The starting design was a 115-residue nanobody that sat against a largely helical surface of an ACB domain-containing protein from Dothideomycetidae. All structures and outcomes here were computed, so they are plausible predictions that remain untested.

Target: MTSALTCILAPHPTNNAKPKQHKVPRPFTHHSTTITNKPQRHFNMVAEQSAEFTKAVEDSRKLKAKPSDDELLKLYGLFKQGTQDPPFEESKVPGTFEFKEKAKRAAWQKIVDEGVTPADAQARYVSLVNELKEKHGYEG

Starting nanobody: QVQLQESGGGLVQAGGSLRLSCAASGSDSSPLQWTWYRQAPGKQREWVATMHPLDMIEYASSVEGRFTLSRDNAKNTVYLQMNSLKPEDTAVYYCNLLGSRGEYWGQGTQVTVSS

Predicted starting complex, target first:
Amino acid sequence: MTSALTCILAPHPTNNAKPKQHKVPRPFTHHSTTITNKPQRHFNMVAEQSAEFTKAVEDSRKLKAKPSDDELLKLYGLFKQGTQDPPFEESKVPGTFEFKEKAKRAAWQKIVDEGVTPADAQARYVSLVNELKEKHGYEG
Amino acid sequence: QVQLQESGGGLVQAGGSLRLSCAASGSDSSPLQWTWYRQAPGKQREWVATMHPLDMIEYASSVEGRFTLSRDNAKNTVYLQMNSLKPEDTAVYYCNLLGSRGEYWGQGTQVTVSS
């Protein structure tokens, strides 16, 4: 549990869940020329990020002490739910012996089961980071 | 806004190594997530690896154990170290950044692994 969250959580789905279909349009031409954004993914898959959420992500990198494994799993689940990239139902299910991946998916599953919307997940992420700043200290 | 530039691709023999770089320039200083994708000729684009906040990293099963994602915050750059390369790793590799103002894509860098 411990190191899996901070260093080498190597969790990922074979991509069926995420990138494939929707996949990326031609990465450079469409992005740089029109409506400023990749039209497809942004509208359908990735949730809008609030300014508070993006600041919280930045702040979490400046904590004076590393969060516990439990705190890291909560942040992971909230981040995944808050961004929907991919949505939970499109994510890889870990194999029987992939206990580190199971822990991450379980943390995310718990949030999904509570009916937490992406916006609520972002707000909870902000609240958790603020709590961690008080608990562990903050360099900024 | 933000521009991503991939580099480090090239021709290498099977079993060899390459290190790809994706350097971000521009004003979005709060990257949320970095992702590498690849696309072989005639195939759909395939997810390779993602770096989440707090360096929680995910890899596709096909590359786990062989590829390592890392970053250098001072240079606003992520790296994909690719070891034990196989001909099936041949593809154009694309970098994606989810930033505070949206998604950004690089132009891609070609990796060719010969047998």

Numbering is sequential along each chain rather than by an antibody scheme, and residues belong to the nanobody unless labelled as the target's.

In CDR1, L32 lay against target Q49, T54, V57 and F79, while Q33 hydrogen-bonded to target D85. CDR2 placed H52 against target Y76 and K80, P53 against target V57 and F79, and L54 against target S60 and L72, with E58 bonding to target Y76 and K80. In CDR3, L98 touched target V46 and T83, and E103 sat near target D85.

## Candidate 1: E103T

E103T made a far better predicted binder and became the running best. E103 had held a negative charge near target D85, whereas the neutral threonine rested against target V46 in a shifted pose. Relief of charge repulsion probably contributed to the gain.

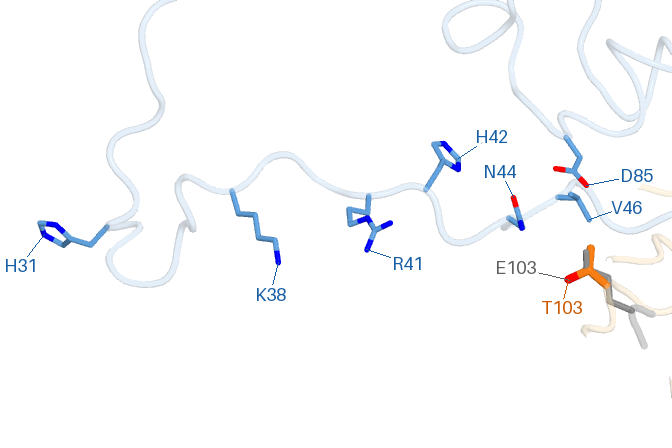
E103T is shown with the old side chain in gray, the new one in orange and target residues, including V46 and D85, in blue. In every panel, a dashed line is a polar contact in that particular model; a bond that most other predictions lack is treated as absent in the text.

## Candidate 2: L54N

L54N was predicted to be strongly deleterious. Leucine had packed against target S60 and L72, and with asparagine the nanobody could not be placed reliably. A smaller, polar side chain may have supplied too little packing with the surrounding loop unchanged.

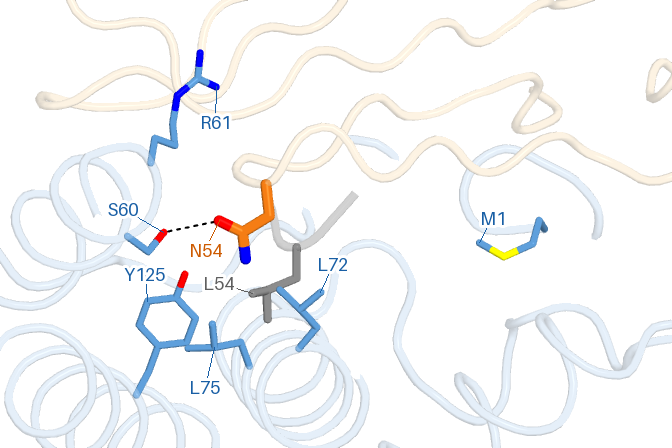
L54N is shown near target S60, L72 and Y125.

## Candidate 3: H52E, L54Y, L98I

The calculation strongly disfavored H52E, L54Y and L98I together. In the running best, H52 touched target Y76 and F79 and hydrogen-bonded to target K80, while both leucines supplied packing. No dependable pose emerged, so the effects of added charge, bulk and branching could not be separated.

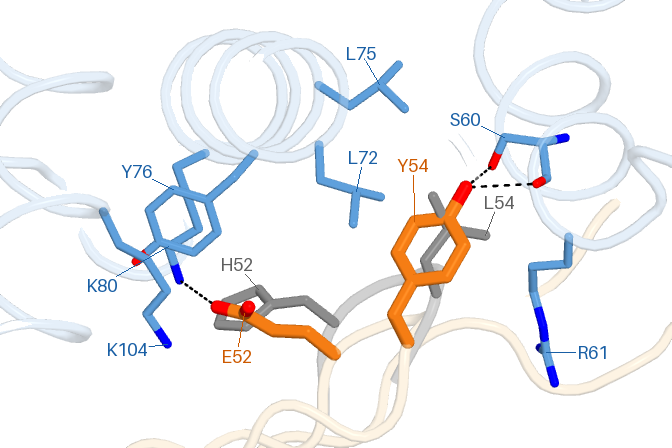
L54Y and H52E are shown with target S60, L72, Y76 and K80.

## Candidate 4: H52D

H52D alone gave a much poorer predicted binder. An acid might seem a natural partner for target K80, but the binding arrangement became uncertain. In this background, aspartate perhaps could not replace the histidine ring's contacts with target Y76, F79 and K80.

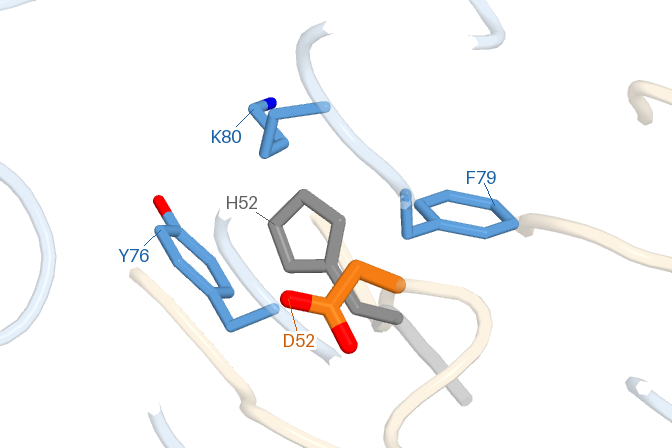
H52D is overlaid on the earlier pose beside target Y76, F79 and K80.

## Candidate 5: S30I, L54N

Pairing S30I with L54N was predicted to be very harmful. S30 had only grazed target T54 and E58. Isoleucine offered more nonpolar surface there, but it did not rescue L54N, and the complex remained poorly defined.

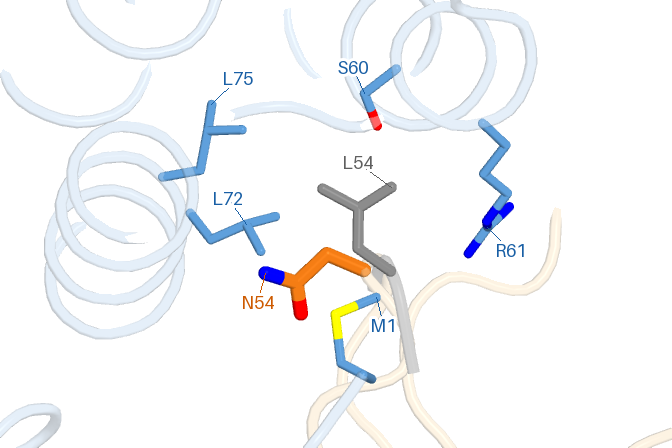
L54N is overlaid on the earlier pose near target S60, L72 and L75.

## Candidate 6: S30I, H52D, E58D

With S30I, H52D and E58D, the modelled interface deteriorated sharply. Besides removing the histidine, this shortened the acid that hydrogen-bonded to target Y76. Lost reach could have mattered, though there was no trustworthy pose to check.

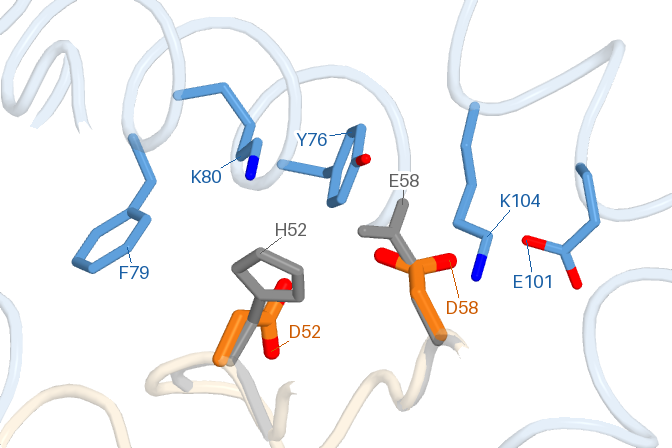
E58D and H52D are overlaid on the earlier pose with target Y76, F79 and K80.

## Candidate 7: S30I, H52D, L54N

Combining S30I, H52D and L54N was predicted to be beneficial, and all three joined E103T in the running best. The pose shifted: I30 packed against target T54 and E58, D52 met target F79, and N54 hydrogen-bonded to target S60 while still touching target L72. The bond from H52 to target K80 was gone, but Q33 gained one to that lysine, and M56 reached target L73.

Each mutation had previously appeared only in disfavored candidates, which suggests that they depended on one another to support the new seating. H52D and L54N were never paired without S30I, so the isoleucine's share is unknown.

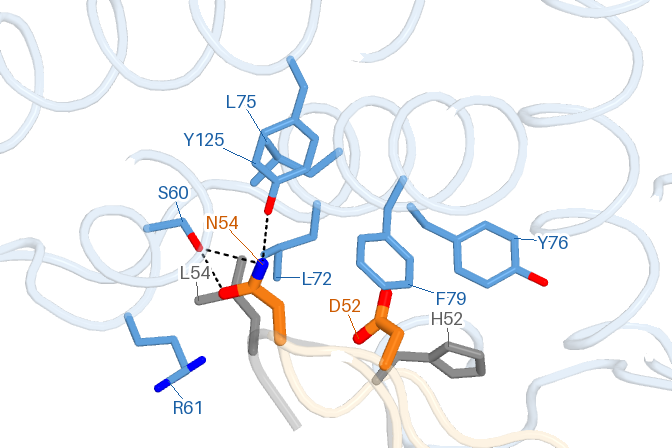
L54N and H52D are shown with target S60, L72, Y76 and F79.

## Candidate 8: I30T, E58Y, G99I

I30T, E58Y and G99I produced a far poorer predicted binder. They trimmed the side chain against target T54, replaced the acid bonded to target Y76 and added bulk near target Q49. Without a credible pose, the cause stayed unresolved.

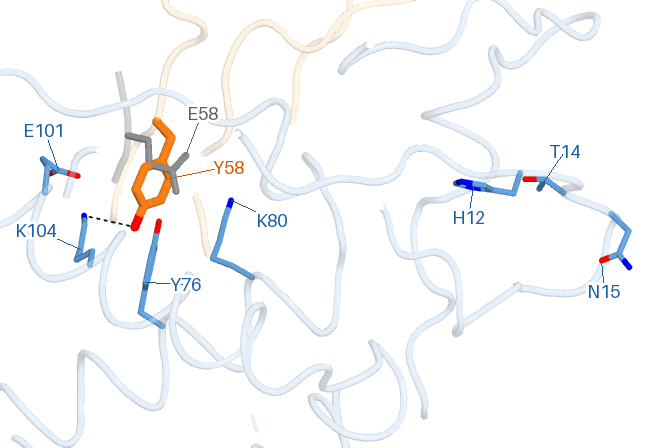
E58Y is shown near target Y76, K80, E101 and K104.

## Candidate 9: S29V

S29V was predicted to be roughly neutral and was not kept. Although the pose moved, neither serine nor valine made a lasting contact with the target, consistent with a position outside the interface.

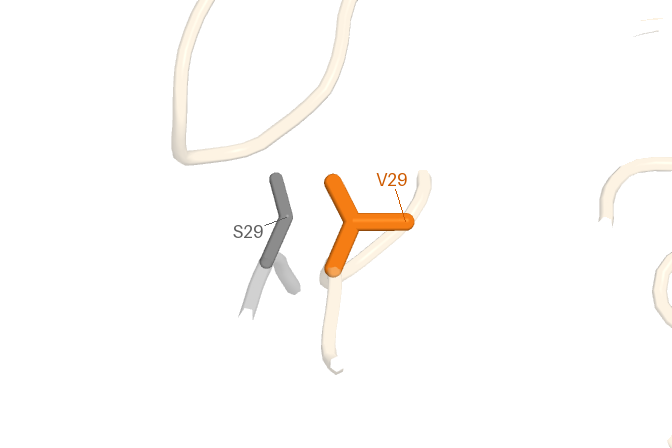
S29V is shown with no target residue close enough to draw.

## Candidate 10: D28G, I57T

The calculation favored D28G with I57T, and both entered the running best. Position 28 had no persistent target contact before or after, and position 57 kept its backbone hydrogen bond to target K104, so local contacts do not explain the gain. The pose shifted and framework N73 gained a hydrogen bond to target R61, suggesting an indirect effect of either mutation or both.

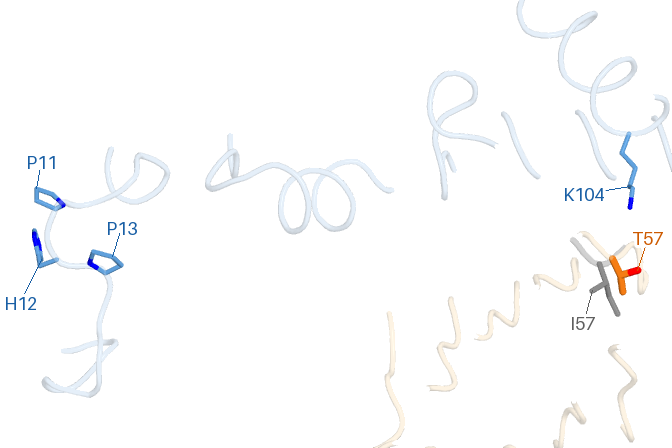
I57T is shown with target P11, H12, P13 and K104.

## Candidate 11: Q33F, M56G, E58K

Q33F, M56G and E58K were predicted to be highly deleterious together. Q33 had bonded to target K80 and D85, M56 had covered target L72, L73, Y76 and K104, and E58 had bonded to target Y76. Replacing so many interacting groups probably explains why no clear binding mode remained.

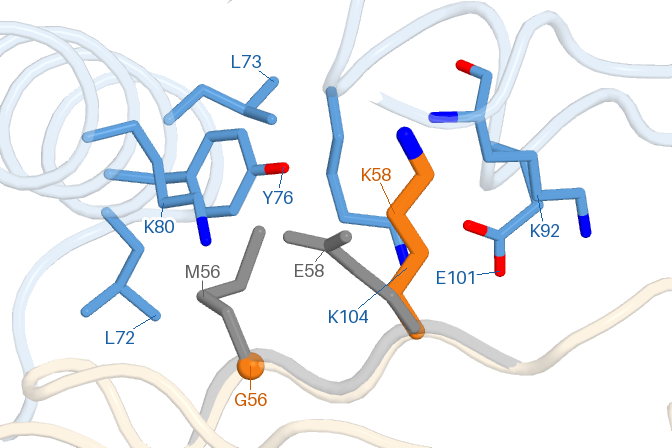
E58K and M56G are overlaid on the earlier pose near target L72, L73, Y76 and K104.

## Candidate 12: P53K, D55N, Y59F

The modelled interface deteriorated greatly with P53K, D55N and Y59F, leaving the nanobody's placement uncertain. P53 had rested on target V57 and F79, and D55 had formed a salt bridge with target R61, which neutral asparagine cannot make. Y59 had bonded to target K92 through its backbone, so losing its hydroxyl was a less obvious liability.

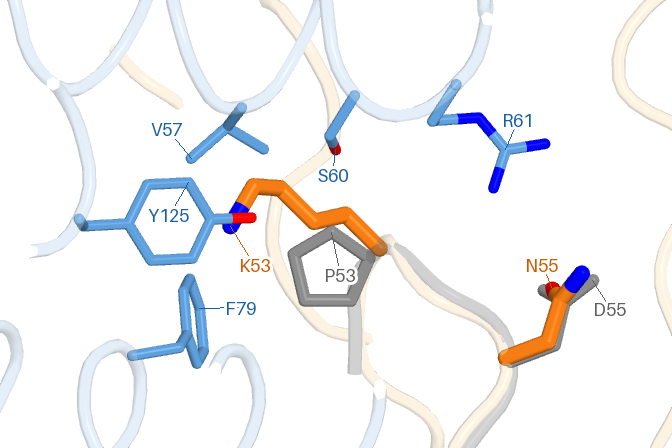
P53K and D55N are overlaid on the earlier pose beside target V57, R61 and F79.

## Candidate 13: P53K

P53K by itself was also strongly disfavored by the calculation, and yielded no reliable pose. Proline had combined compact nonpolar packing with a backbone hydrogen bond to target R61. A long, positive lysine likely suited neither that hydrophobic patch nor the nearby arginine.

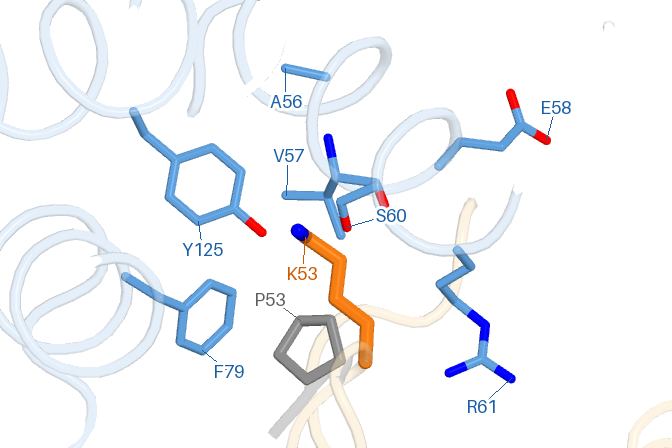
P53K is overlaid on the earlier pose with target V57, S60, R61 and F79.

## Candidate 14: T57I, E58L

T57I with E58L made a much poorer predicted binder whose position could not be settled. Isoleucine had previously allowed the backbone bond to target K104, whereas leucine could not reproduce glutamate's hydrogen bond to target Y76. That makes E58L a suspect without clearing T57I.

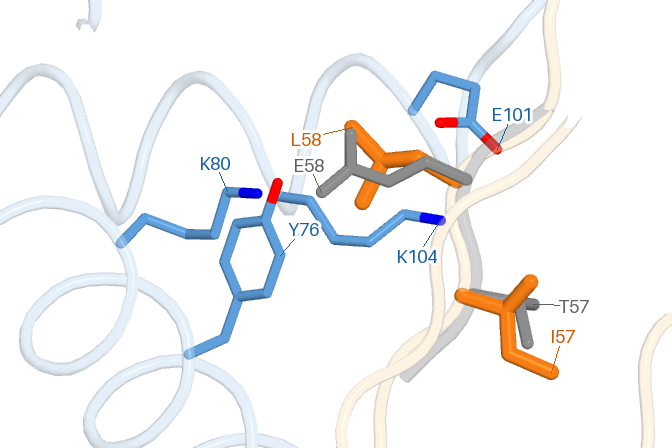
E58L and T57I are overlaid on the earlier pose near target Y76 and K104.

## Candidate 15: Y59M, L98F, G99R

Y59M, L98F and G99R were jointly predicted to be very harmful. The original residues had met target K92, T83 and, faintly, Q49, respectively. Larger CDR3 side chains may have crowded the interface, but no convincing pose was available to confirm this.

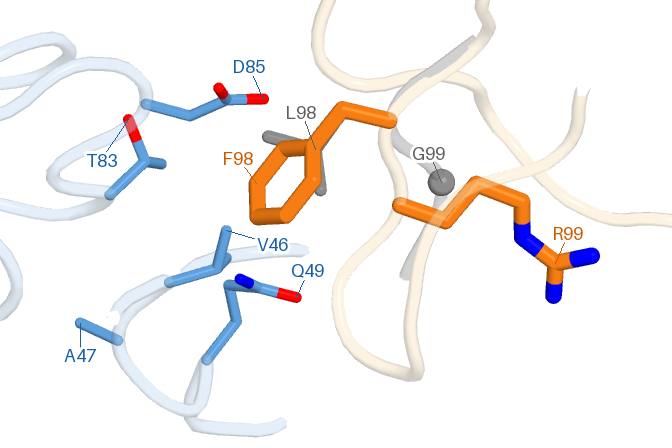
L98F and G99R are overlaid on the earlier pose beside target Q49, T83 and D85.

## Candidate 16: L32W, T57Y, Y59D

A far poorer predicted binder resulted from L32W, T57Y and Y59D. W32 retained target T54 and V57 but lost target Q49 and F79. Y57 kept the backbone bond to target K104, while D59 merely brushed target K92. The shifted pose also broke the bonds from Q33 to target D85 and from N73 to target R61. Tryptophan may have been too bulky, although it was never tried alone.

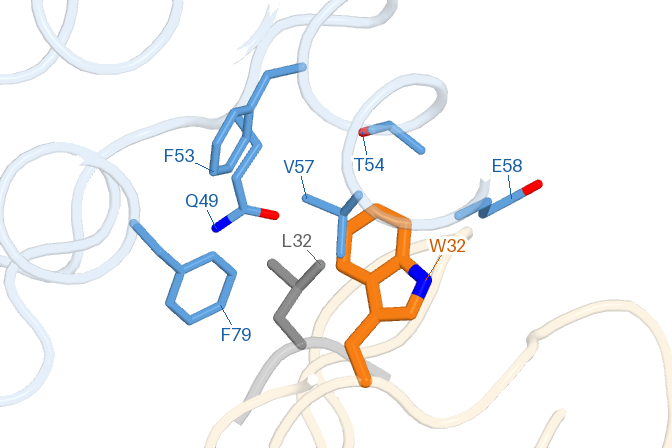
L32W is shown among target Q49, T54, V57 and F79.

## Candidate 17: G28S, Q33K, N54L

The calculation heavily disfavored G28S, Q33K and N54L. Position 28 still made no stable contact. K33 gained a salt bridge with target D85 but lost glutamine's contacts with target F79 and K80. N54 had by now bonded to both target S60 and Y125, whereas leucine only leaned on target L75, and N73 lost its bond to target R61 as the pose moved. These losses apparently outweighed the new salt bridge.

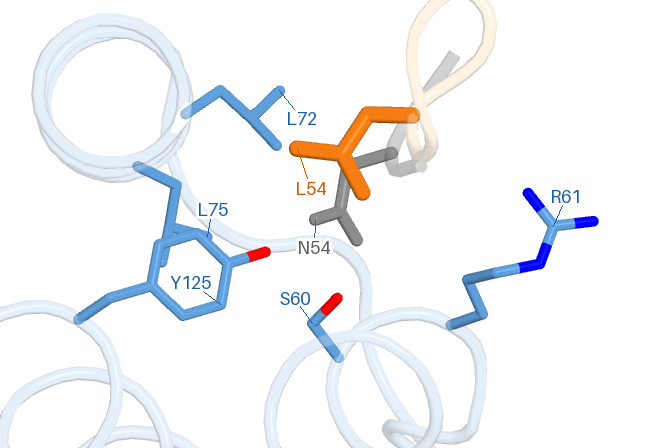
N54L is shown with target S60, L72, L75 and Y125.

## Candidate 18: Q33M, T57I

Q33M with T57I was predicted to be strongly deleterious. Methionine touched target F79 and D85 but lacked glutamine's hydrogen bonds to target K80 and the target D85 backbone. I57 preserved the backbone bond to target K104, while L32 slipped off target Q49 in the altered pose. The missing polar bonds are a plausible cause, though T57I may have contributed.

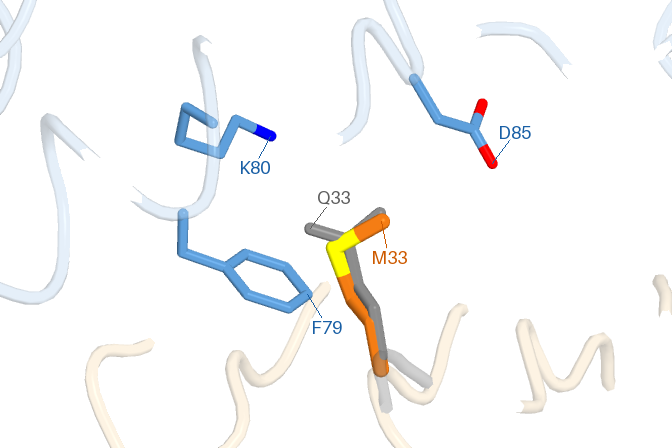
Q33M is shown beside target F79, K80 and D85.

## What the predictions favor

The best design overall was candidate 10, carrying D28G, S30I, H52D, L54N, I57T and E103T. It was a far better predicted binder than the start, with a confidently modelled interface.

Final nanobody: QVQLQESGGGLVQAGGSLRLSCAASGSGSIPLQWTWYRQAPGKQREWVATMDPNDMTEYASSVEGRFTLSRDNAKNTVYLQMNSLKPEDTAVYYCNLLGSRGTYWGQGTQVTVSS

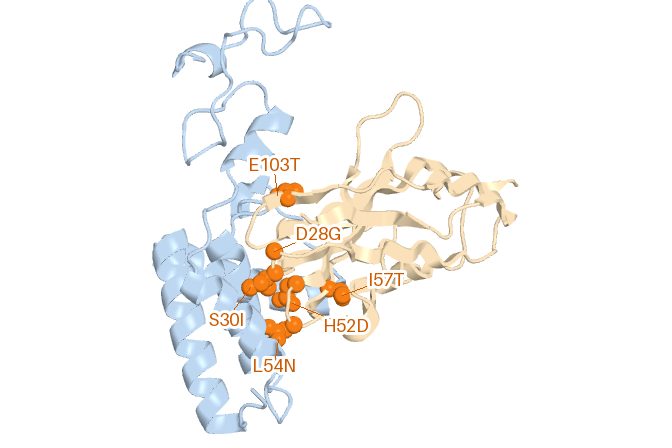
The whole final complex is shown with the target in pale blue, the nanobody in pale orange and side chains that differ from the start as orange spheres.

For this target, the predictions favor moderately sized nonpolar side chains on the helices: I30 at target T54, L32 and P53 over target V57 and F79, and M56 across target L72, L73 and Y76. Around these, they favor polar partners: Q33 for target K80 and D85, N54 for target S60 and Y125, D55 and N73 for target R61, and E58 for target Y76. Positions 57 and 59 add backbone bonds to target K104 and K92. Most of these preferences are inferred from contacts and combined mutations.

The clearest single-mutation lessons are to keep proline rather than lysine at 53, and neutral threonine rather than glutamate at 103. The predictions also argue against combinations that add bulk at 32, 98 or 99, or that replace Q33 or E58. They favor carrying I30, D52 and N54 as a set, since H52D and L54N were each predicted to be very harmful alone.